Nanobody substitutions against a Vibrio antirestriction protein

Target, antirestriction protein from Vibrio: MIVPSKDRLDFLPSMCGTKKSNFNLFEANLYRLAENKITGYSGSYWEFCKHETSIGTAYWLYPNLGDVELTQADNWFHEVVKDETAGIALSLMMLNLFIWYWHDKQDSELQRHYQNRYDALREYALTRSDADTIFRFLD

Starting nanobody binder, numbered sequentially along the chain: EVQLVESGGGLVQAGGSLRLFCAASGFTFDDYFMAWLRQAPGKRREWVALISPSGRTLYADSVKDRFTISRDNAKNTVSLQMNSLKPEDTAIYFCARSQLFYFDLWGQGTQVTVSS

Modelled complex:
Amino acid sequence: MIVPSKDRLDFLPSMCGTKKSNFNLFEANLYRLAENKITGYSGSYWEFCKHETSIGTAYWLYPNLGDVELTQADNWFHEVVKDETAGIALSLMMLNLFIWYWHDKQDSELQRHYQNRYDALREYALTRSDADTIFRFLD
Amino acid sequence: EVQLVESGGGLVQAGGSLRLFCAASGFTFDDYFMAWLRQAPGKRREWVALISPSGRTLYADSVKDRFTISRDNAKNTVSLQMNSLKPEDTAIYFCARSQLFYFDLWGQGTQVTVSS
Repeated sequence: MIVPSKDRLDFLPSMCGTKKSNFNLFEANLYRLAENKITGYSGSYWEFCKHETSIGTAYWLYPNLGDVELTQADNWFHEVVKDETAGIALSLMMLNLFIWYWHDKQDSELQRHYQNRYDALREYALTRSDADTIFRFLD
Repeated sequence: EVQLVESGGGLVQAGGSLRLFCAASGFTFDDYFMAWLRQAPGKRREWVALISPSGRTLYADSVKDRFTISRDNAKNTVSLQMNSLKPEDTAIYFCARSQLFYFDLWGQGTQVTVSS
């Protein structure tokens, strides 16, 4: 579900923790990842999305670009996909990288926070019709 | 006083190897991810390799299996071993301090030129 305009200010604090430096860091890194994985990416408006799962709220973002060319050479992935498919894949990758980041910083509370966000989004992604595409990119 | 200084660049024939070094000073090196980026003429600066404080690594697709990033926390150095070099690897290579893909300090760069 796309988050309504009135709730957008609360989205990143809910996804990334309430400290401004933390959610700004997540957002900056996500856009850099998009520059790397989406052919020709030069910025866009990003939709904020959430969905309730049995293990918590899944949060993700996607660039409002329509179909995009998404690449991951490690997996021989090079496909045109819908923008939300790319967004979920990149959000999962970034959440996983942030588990790593906070583990290396020895912050077990933030590591656990990002683990919980990753697990919820993964649970949701497995229910989607595009699950195969998402997980082939991440593989 | 906070600085990164790259070295080891030069001219090399395609298929050859080169090792870049970066010396860090003025900050707590062990707390940061370190990275190599490169900028070819007329292109944007792109990240090449990333290494966490604990030594975990991530590589750009174009260099995976050819380049190896490593760090020595006792000496405050990071290095990039570049094997099987191609003309498209020609660029200025920058060492950077990072928070994943967010780079907040980098050096002057070292030129790598790969001739065919």

All structures and binding effects here are computed predictions, and none comes from an experiment.

1. Problem: S52Y, R56G and F101N in the binder would impair recognition of the target. True? Solution: True; recognition is predicted to be severely impaired. In the starting design, CDR2 residues S52 and R56 hydrogen-bond to target D104 and rest against target W100, respectively. In CDR3, F101 lies against target R32 and hydrogen-bonds through its backbone to target N29. The variant has no reliable pose, so its contacts are unknown. The starting design remains the incumbent, the best so far.

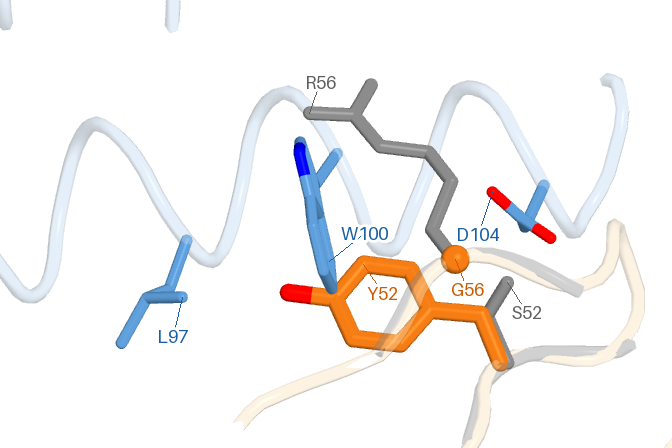
S52Y and R56G, overlaid on the earlier pose near target L97, W100 and D104, with old side chains gray, new ones orange and target residues blue. In every panel, a dashed line is a polar contact in that particular model; the text follows the consensus of the predictions, so the two can differ.

2. Problem: D31F with F101G: keep or toss, binding-wise? Solution: Toss; predicted binding worsens sharply. Binder D31, in CDR1, hydrogen-bonds to target K105 through its backbone, which phenylalanine could in principle also do. Glycine, however, removes the ring that lies against target R32 and makes CDR3 more flexible. That may be the greater cost, but no dependable pose emerges to check it.

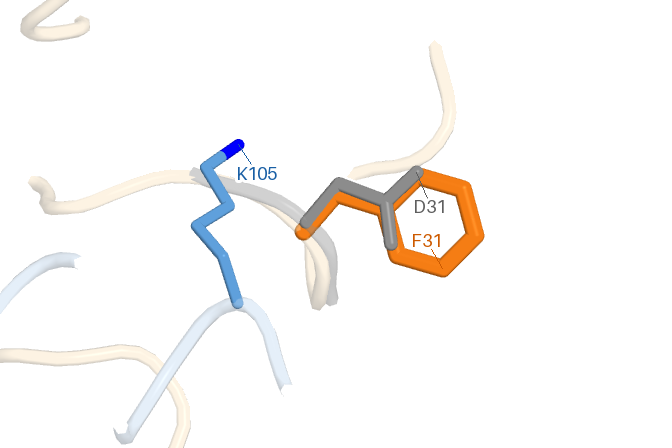
D31F beside target K105, overlaid on the earlier pose.

3. Problem: The D31T, F101V variant is claimed to be a better binder than the incumbent. Agree or disagree? Solution: Disagree; it is predicted to bind far worse. Threonine removes a negative charge near target K105, and valine, though hydrophobic, has less reach along target R32 than phenylalanine. The model cannot place this variant with confidence, and either substitution could be responsible.

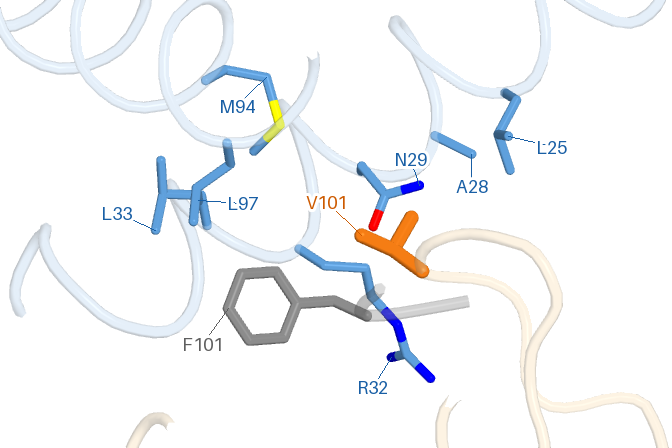
F101V overlaid on the earlier pose, near target N29, R32, L33, M94 and L97.

4. Problem: Are F33L, S52N and F101W harmful or helpful to the complex? Solution: Very harmful, by prediction. Binder F33, in CDR1, sits against target W100 and Y101, and leucine gives up its aromatic face. The other substitutions enlarge the side chains beside target D104 and R32. Lost packing and crowding are both plausible, but the pose is too uncertain to tell.

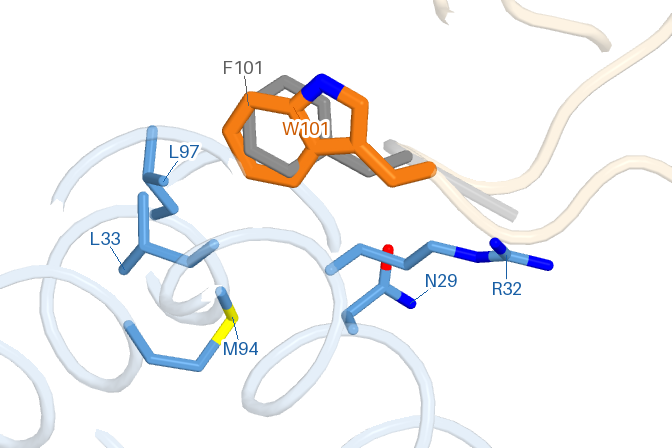
F101W with target N29, R32, L33, M94 and L97.

5. Problem: D31T, S52D and F101T would impair recognition of the target. True? Solution: True; the predicted loss is large, with no trustworthy pose. Aspartate replaces the serine that hydrogen-bonds to target D104, which would bring like charges together. The threonines remove a charge near target K105 and the ring against target R32, so repulsion is only one candidate explanation.

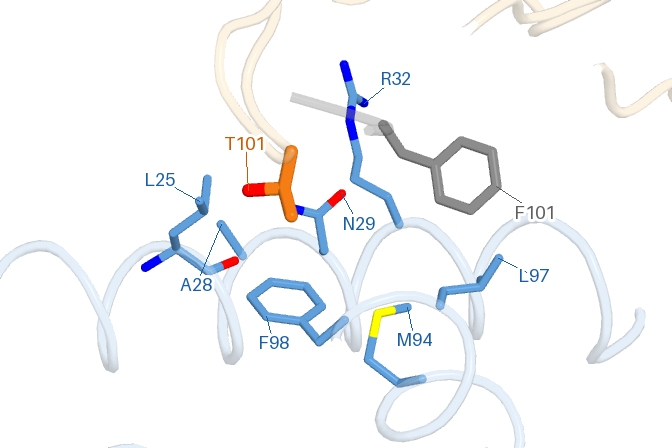
F101T overlaid on the earlier pose, near target N29, R32, M94 and L97.

6. Problem: Q99W with F101S: keep or toss? Solution: Toss; computed binding is much weaker. Binder Q99, in CDR3, touches target L25 and Y101 and hydrogen-bonds to that tyrosine, while its backbone bonds to target N29. Tryptophan is much bulkier, and serine strips most of the hydrophobic surface from binder position 101. No convincing pose shows which matters more.

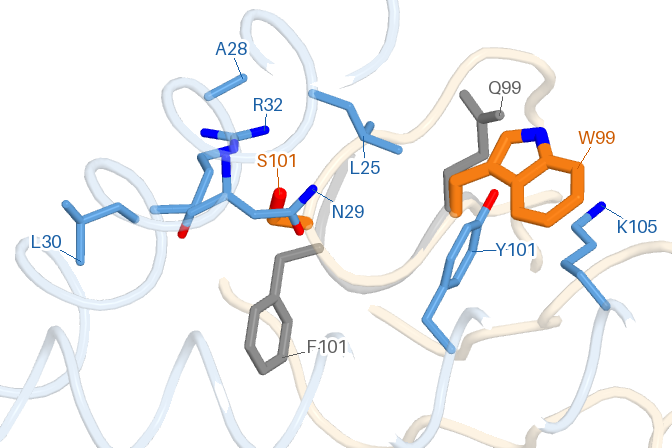
Q99W and F101S overlaid on the earlier pose, near target L25, N29, R32, Y101 and K105.

7. Problem: The F101Y, Y102N variant is claimed to bind better than the incumbent. Agree or disagree? Solution: Disagree; it is predicted to bind worse. Tyrosine adds only a hydroxyl to the ring beside target R32, while asparagine removes the CDR3 ring that covers target L25. Both put more polar character against a partly hydrophobic helical surface, a possible cause that the unsettled pose cannot confirm.

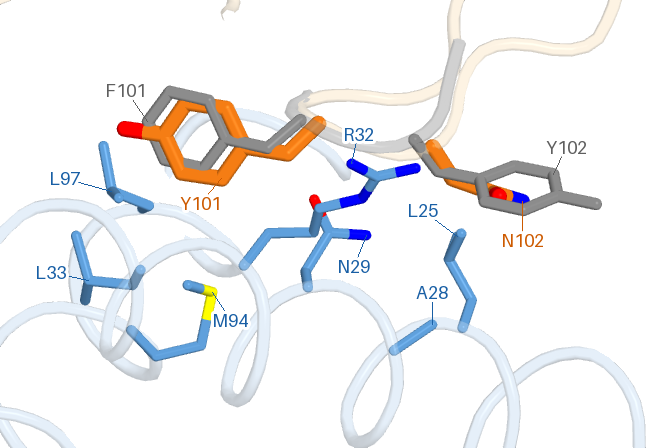
F101Y and Y102N with target L25, A28, N29, R32 and L33.

8. Problem: Are L100Q and Y102I harmful or helpful to the complex? Solution: Strongly harmful, the model predicts. In the incumbent, CDR3 residue L100 nestles against target L97, F98 and Y101, and binder Y102 covers target L25. The variant alters both contacts at once and has no credible pose. This counts against the pair in this background without judging either substitution alone.

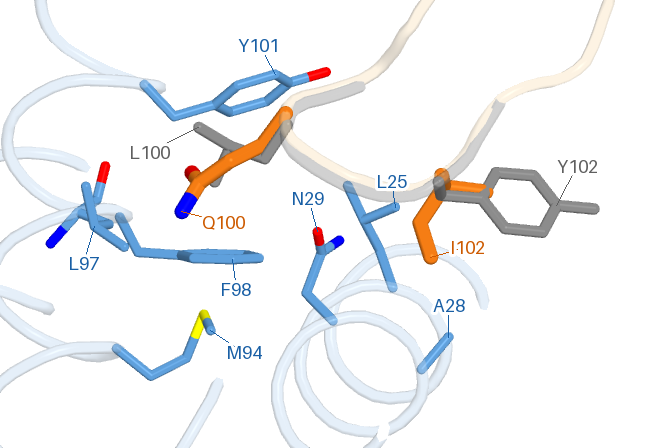
L100Q and Y102I overlaid on the earlier pose, near target L25, L97, F98 and Y101.

9. Problem: R56W and F103E would impair recognition of the target. True? Solution: Not true; recognition is predicted to improve. Binder R56 lay against target W100, whereas tryptophan spans target L97 and W100 and hydrogen-bonds to target D104. Its broad ring and NH suit a hydrophobic patch edged by an acid. Binder F103, in CDR3, had no stable contact, but glutamate forms a salt bridge with target R32. Binder L58 also gains target L97, although binder F33 loses target W100 and binder L100 shifts from target L97 to N29. Either substitution may contribute, and both enter the new incumbent.

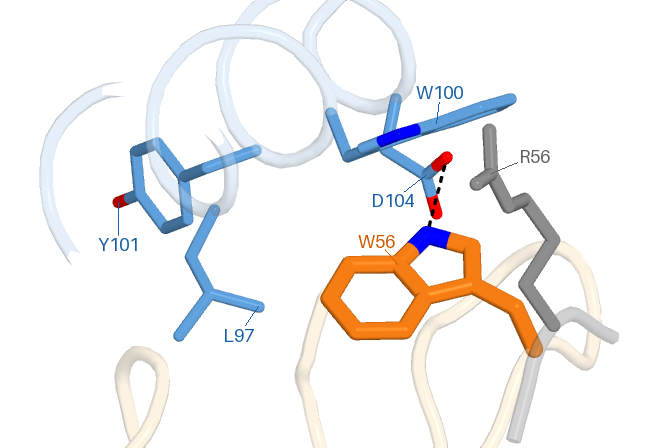
R56W with target L97, W100, Y101 and D104.

10. Problem: W56R, Q99F and Y102F: keep or toss? Solution: Toss; predicted binding worsens. Arginine at binder 56 keeps target W100 but loses L97 and the hydrogen bond to D104, and binder S54 loses its backbone bond to that aspartate. Binder F99 adds packing against target F98 and W102 but forfeits glutamine's hydrogen bonds to target Y101 and K105. Binder F102 keeps target L25, loses A28 and gains a backbone bond to N29. The new contacts apparently do not repay the losses.

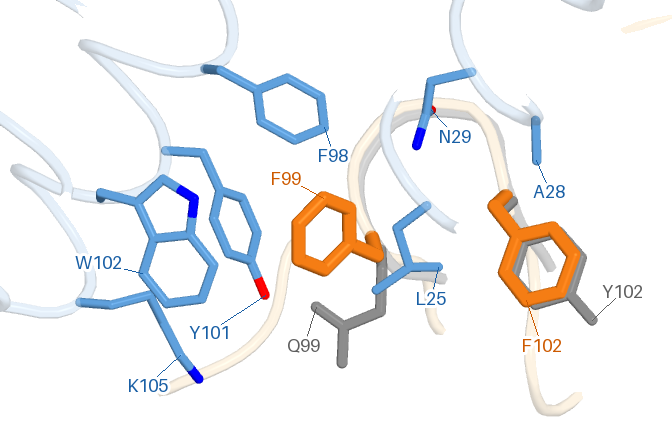
Q99F and Y102F with target L25, N29, F98, Y101, W102 and K105.

11. Problem: The P53F, F101V, E103D variant is claimed to bind better than the incumbent. Agree or disagree? Solution: Disagree; it is expected to bind worse. Binder P53, in CDR2, only grazes target D104, while phenylalanine reaches target Y101, D104 and K105, though binder S54 loses its backbone bond to D104. Binder D103 preserves the salt bridge with target R32. Valine at binder 101 stays near target N29 and R32 but loses phenylalanine's contacts with L33, M94 and L97 and its backbone bond to R32. Shallower packing and a disturbed CDR2 are both possible causes.

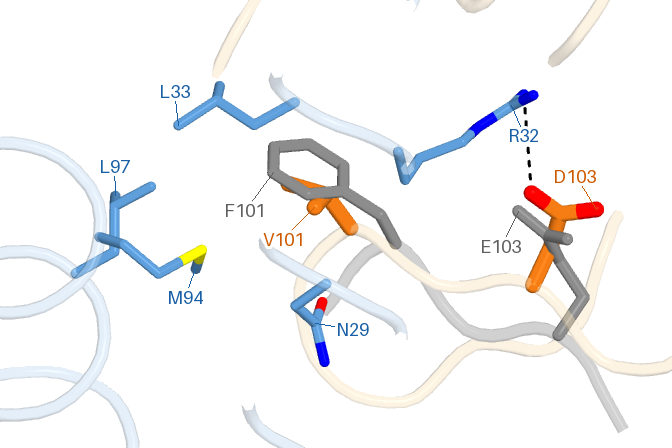
F101V and E103D with target N29, R32, L33, M94 and L97.

12. Problem: Are L100F and Y102Q harmful or helpful to the complex? Solution: Very harmful, according to the prediction. Binder L100 fits among target N29, F98 and Y101, where a rigid ring may be hard to accommodate. Glutamine at binder 102 offers less hydrophobic surface to target L25 and A28 than tyrosine. Both explanations are tentative, since no reliable pose is found.

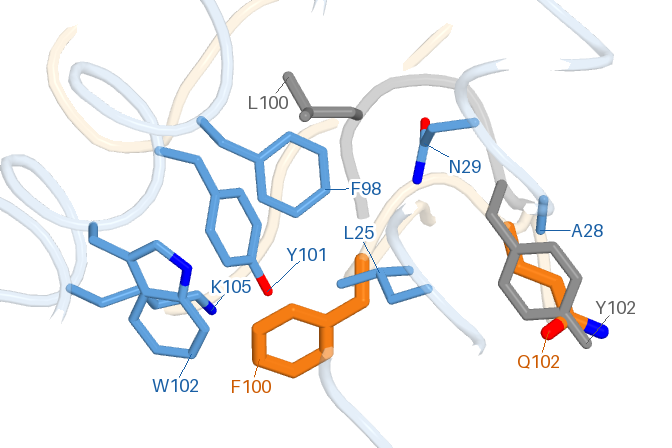
L100F and Y102Q overlaid on the earlier pose, near target L25, A28, N29, F98 and Y101.

13. Problem: F33I, S52G and L100T would impair recognition of the target. True? Solution: True; predicted recognition falls steeply, and the pose becomes uncertain. Every CDR loses something: the ring against target Y101, the hydroxyl bonded to target D104, and leucine's reach toward target F98. Smaller side chains may leave the interface underfilled, but their separate effects cannot be untangled.

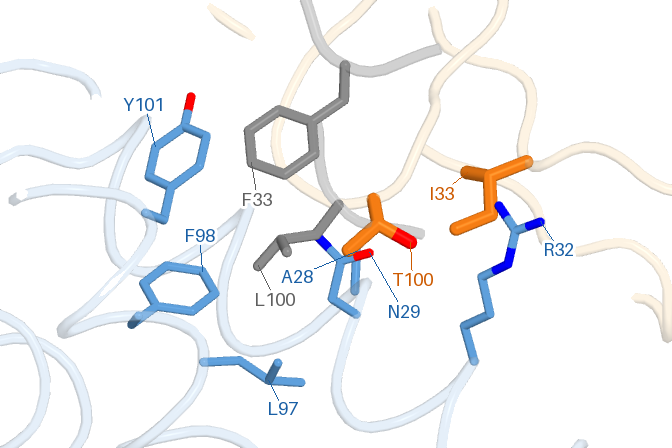
L100T and F33I with target N29, L97, F98 and Y101.

14. Problem: Q99E, F101L and Y102L: keep or toss? Solution: Keep; predicted binding improves. Binder E99 retains the hydrogen bond to target Y101 and turns the one to target K105 into a salt bridge, while giving up target L25 and N29. Binder L101 keeps the backbone bonds to target N29 and R32 and packs against R32 and L33, without phenylalanine's reach to M94 and L97. Binder L102 moves from target L25 and A28 to A28, N29 and R32. Charge pairing and a better aliphatic fit along the helix may both help. All three substitutions pass into the incumbent.

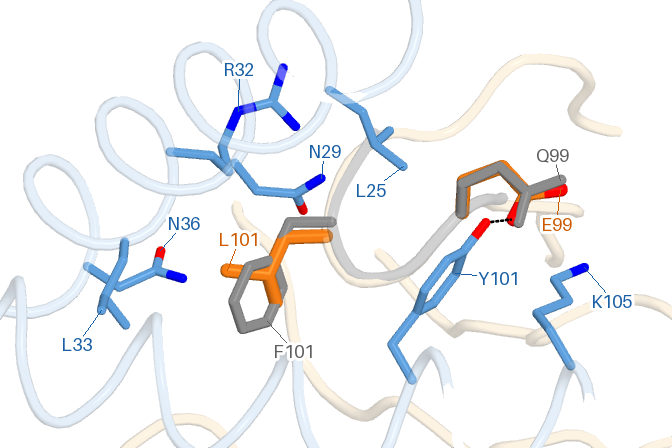
F101L and Q99E with target N29, R32, L33, Y101 and K105.

15. Problem: The S52F, L100I variant is claimed to bind better than the incumbent. Agree or disagree? Solution: Disagree; modelled binding is far worse. Isoleucine keeps leucine's neighbours, target N29, F98 and Y101, and adds L97. Binder F52 packs against target L97 and W100 but cannot replace serine's hydrogen bond to D104. Binder S54 also loses its backbone bond to target D104, and binder E99 its salt bridge to target K105. These polar links seem to be worth more than the added hydrophobic contact.

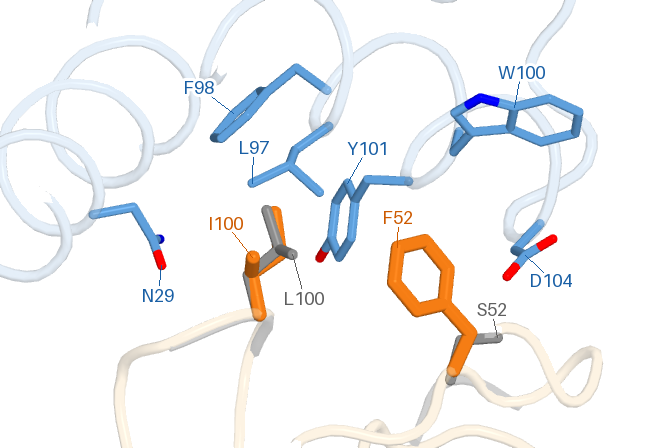
L100I and S52F with target N29, L97, F98, W100, Y101 and D104.

16. Problem: Are S54K, W56D and L100V harmful or helpful to the complex? Solution: Severely harmful, as computed. Binder S54, in CDR2, hydrogen-bonds to target D104 through both side chain and backbone; lysine, despite its opposite charge, merely rests against it. Binder D56 keeps target W100, loses L97 and brings a like charge close to D104. Valine retains leucine's contacts and adds target L97, but binder E99 loses its bonds to target Y101 and K105. Disruption around target D104 is a likely contributor.

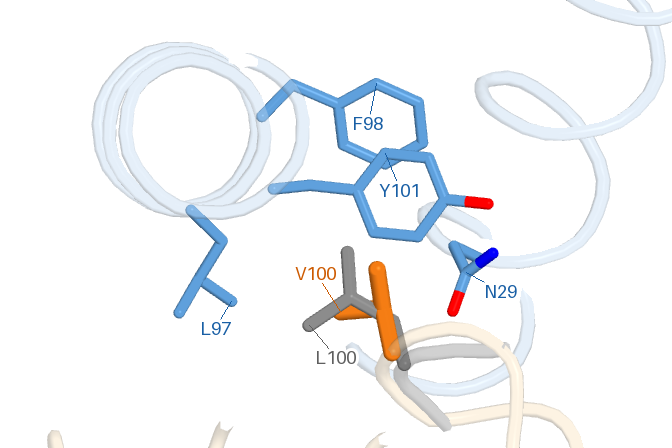
L100V with target N29, L97, F98 and Y101.

17. Problem: P53L and L100Q would impair recognition of the target. True? Solution: Not true; the model predicts better recognition. Where proline hardly reached target D104, binder L53 packs against it and adds a backbone hydrogen bond, plausibly because leucine has the NH that proline lacks. Binder L100 touched target N29, F98 and Y101. Glutamine extends to the target's loop, hydrogen-bonding to the backbone of K20 and N22, while packing against S21, N22, L25, F98, Y101 and W102. Its own backbone bonds to target N29 and Y101. Binder E99 loses its bonds to target Y101 and K105, but framework R44 gains a salt bridge with target E35. L100Q also appeared in variant 8, so its value seems to depend on the surrounding residues. Both substitutions join the incumbent.

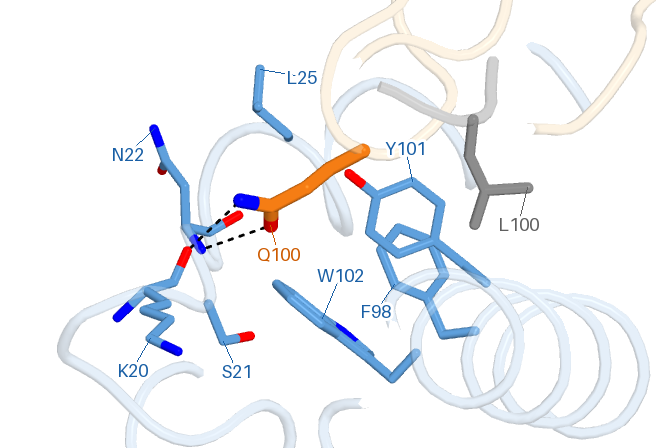
L100Q with target K20, S21, N22, L25, F98, Y101 and W102, the previous binder overlaid on the new pose.

18. Problem: S52N with L101Y: keep or toss? Solution: Toss; predicted binding worsens greatly, and no dependable pose remains. Asparagine can donate a hydrogen bond, but may be too long for serine's place beside target D104. Binder L101 now lies against target L97, F98 and Y101, where a larger, hydroxyl-tipped ring may fit poorly. Neither effect is isolated, and the incumbent stands.

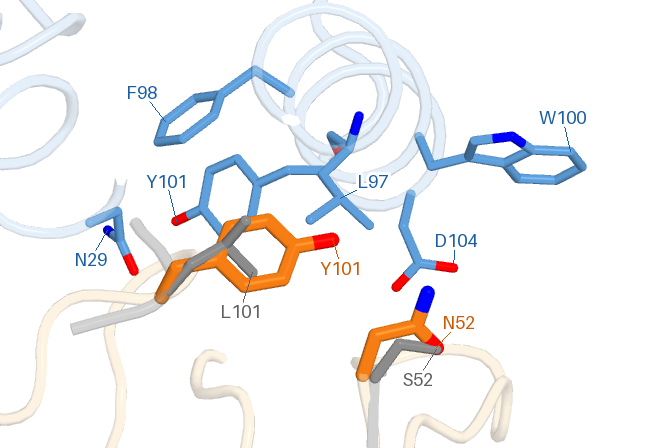
L101Y and S52N overlaid on the earlier pose, near target L97, F98, W100, Y101 and D104.

The best design overall is variant 17, which carries P53L, R56W, Q99E, L100Q, F101L, Y102L and F103E. It is predicted to bind far better than the starting design, with a confidently modelled interface.

Final sequence: EVQLVESGGGLVQAGGSLRLFCAASGFTFDDYFMAWLRQAPGKRREWVALISLSGWTLYADSVKDRFTISRDNAKNTVSLQMNSLKPEDTAIYFCARSEQLLEDLWGQGTQVTVSS

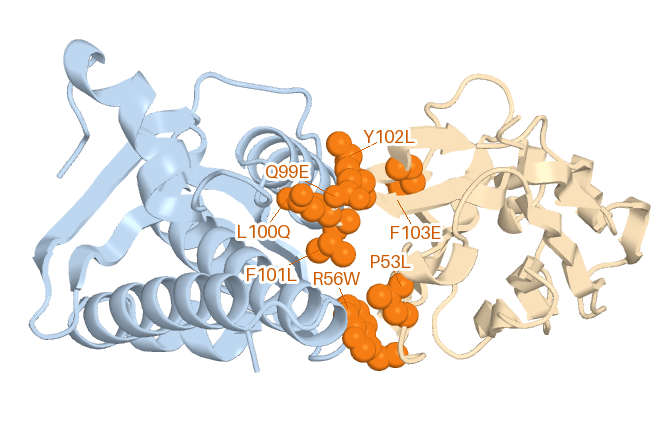
The whole final complex, with the target pale blue, the binder pale orange and side chains that differ from the start as orange spheres.

The predictions favor a CDR2 that surrounds target D104 with hydrogen-bond donors: small serines at binder 52 and 54, the backbone of leucine at 53, and tryptophan at 56, which also covers target W100. Binder F33 and L58 support this by packing against target Y101 and L97, respectively.

In CDR3, they favor glutamine at binder 100, able to pass the target's aromatic residues and bond to the backbone of K20 and N22, at least alongside the other final substitutions. Leucines suit binder 101, against target L97, F98 and Y101, and binder 102, against target L25, A28 and N29. An acid at binder 103 pairs with target R32, while E99 has no steady contact in the final model. Framework residues R44, D61 and K64 add salt bridges to target E35, K37 and D74, respectively.

The predictions disfavor replacing binder S52, putting acids beside target D104, placing very small or polar residues at binder 101, and trading hydrogen bonds for hydrophobic bulk. Every variant combines substitutions, so these preferences are inferences from groups of changes.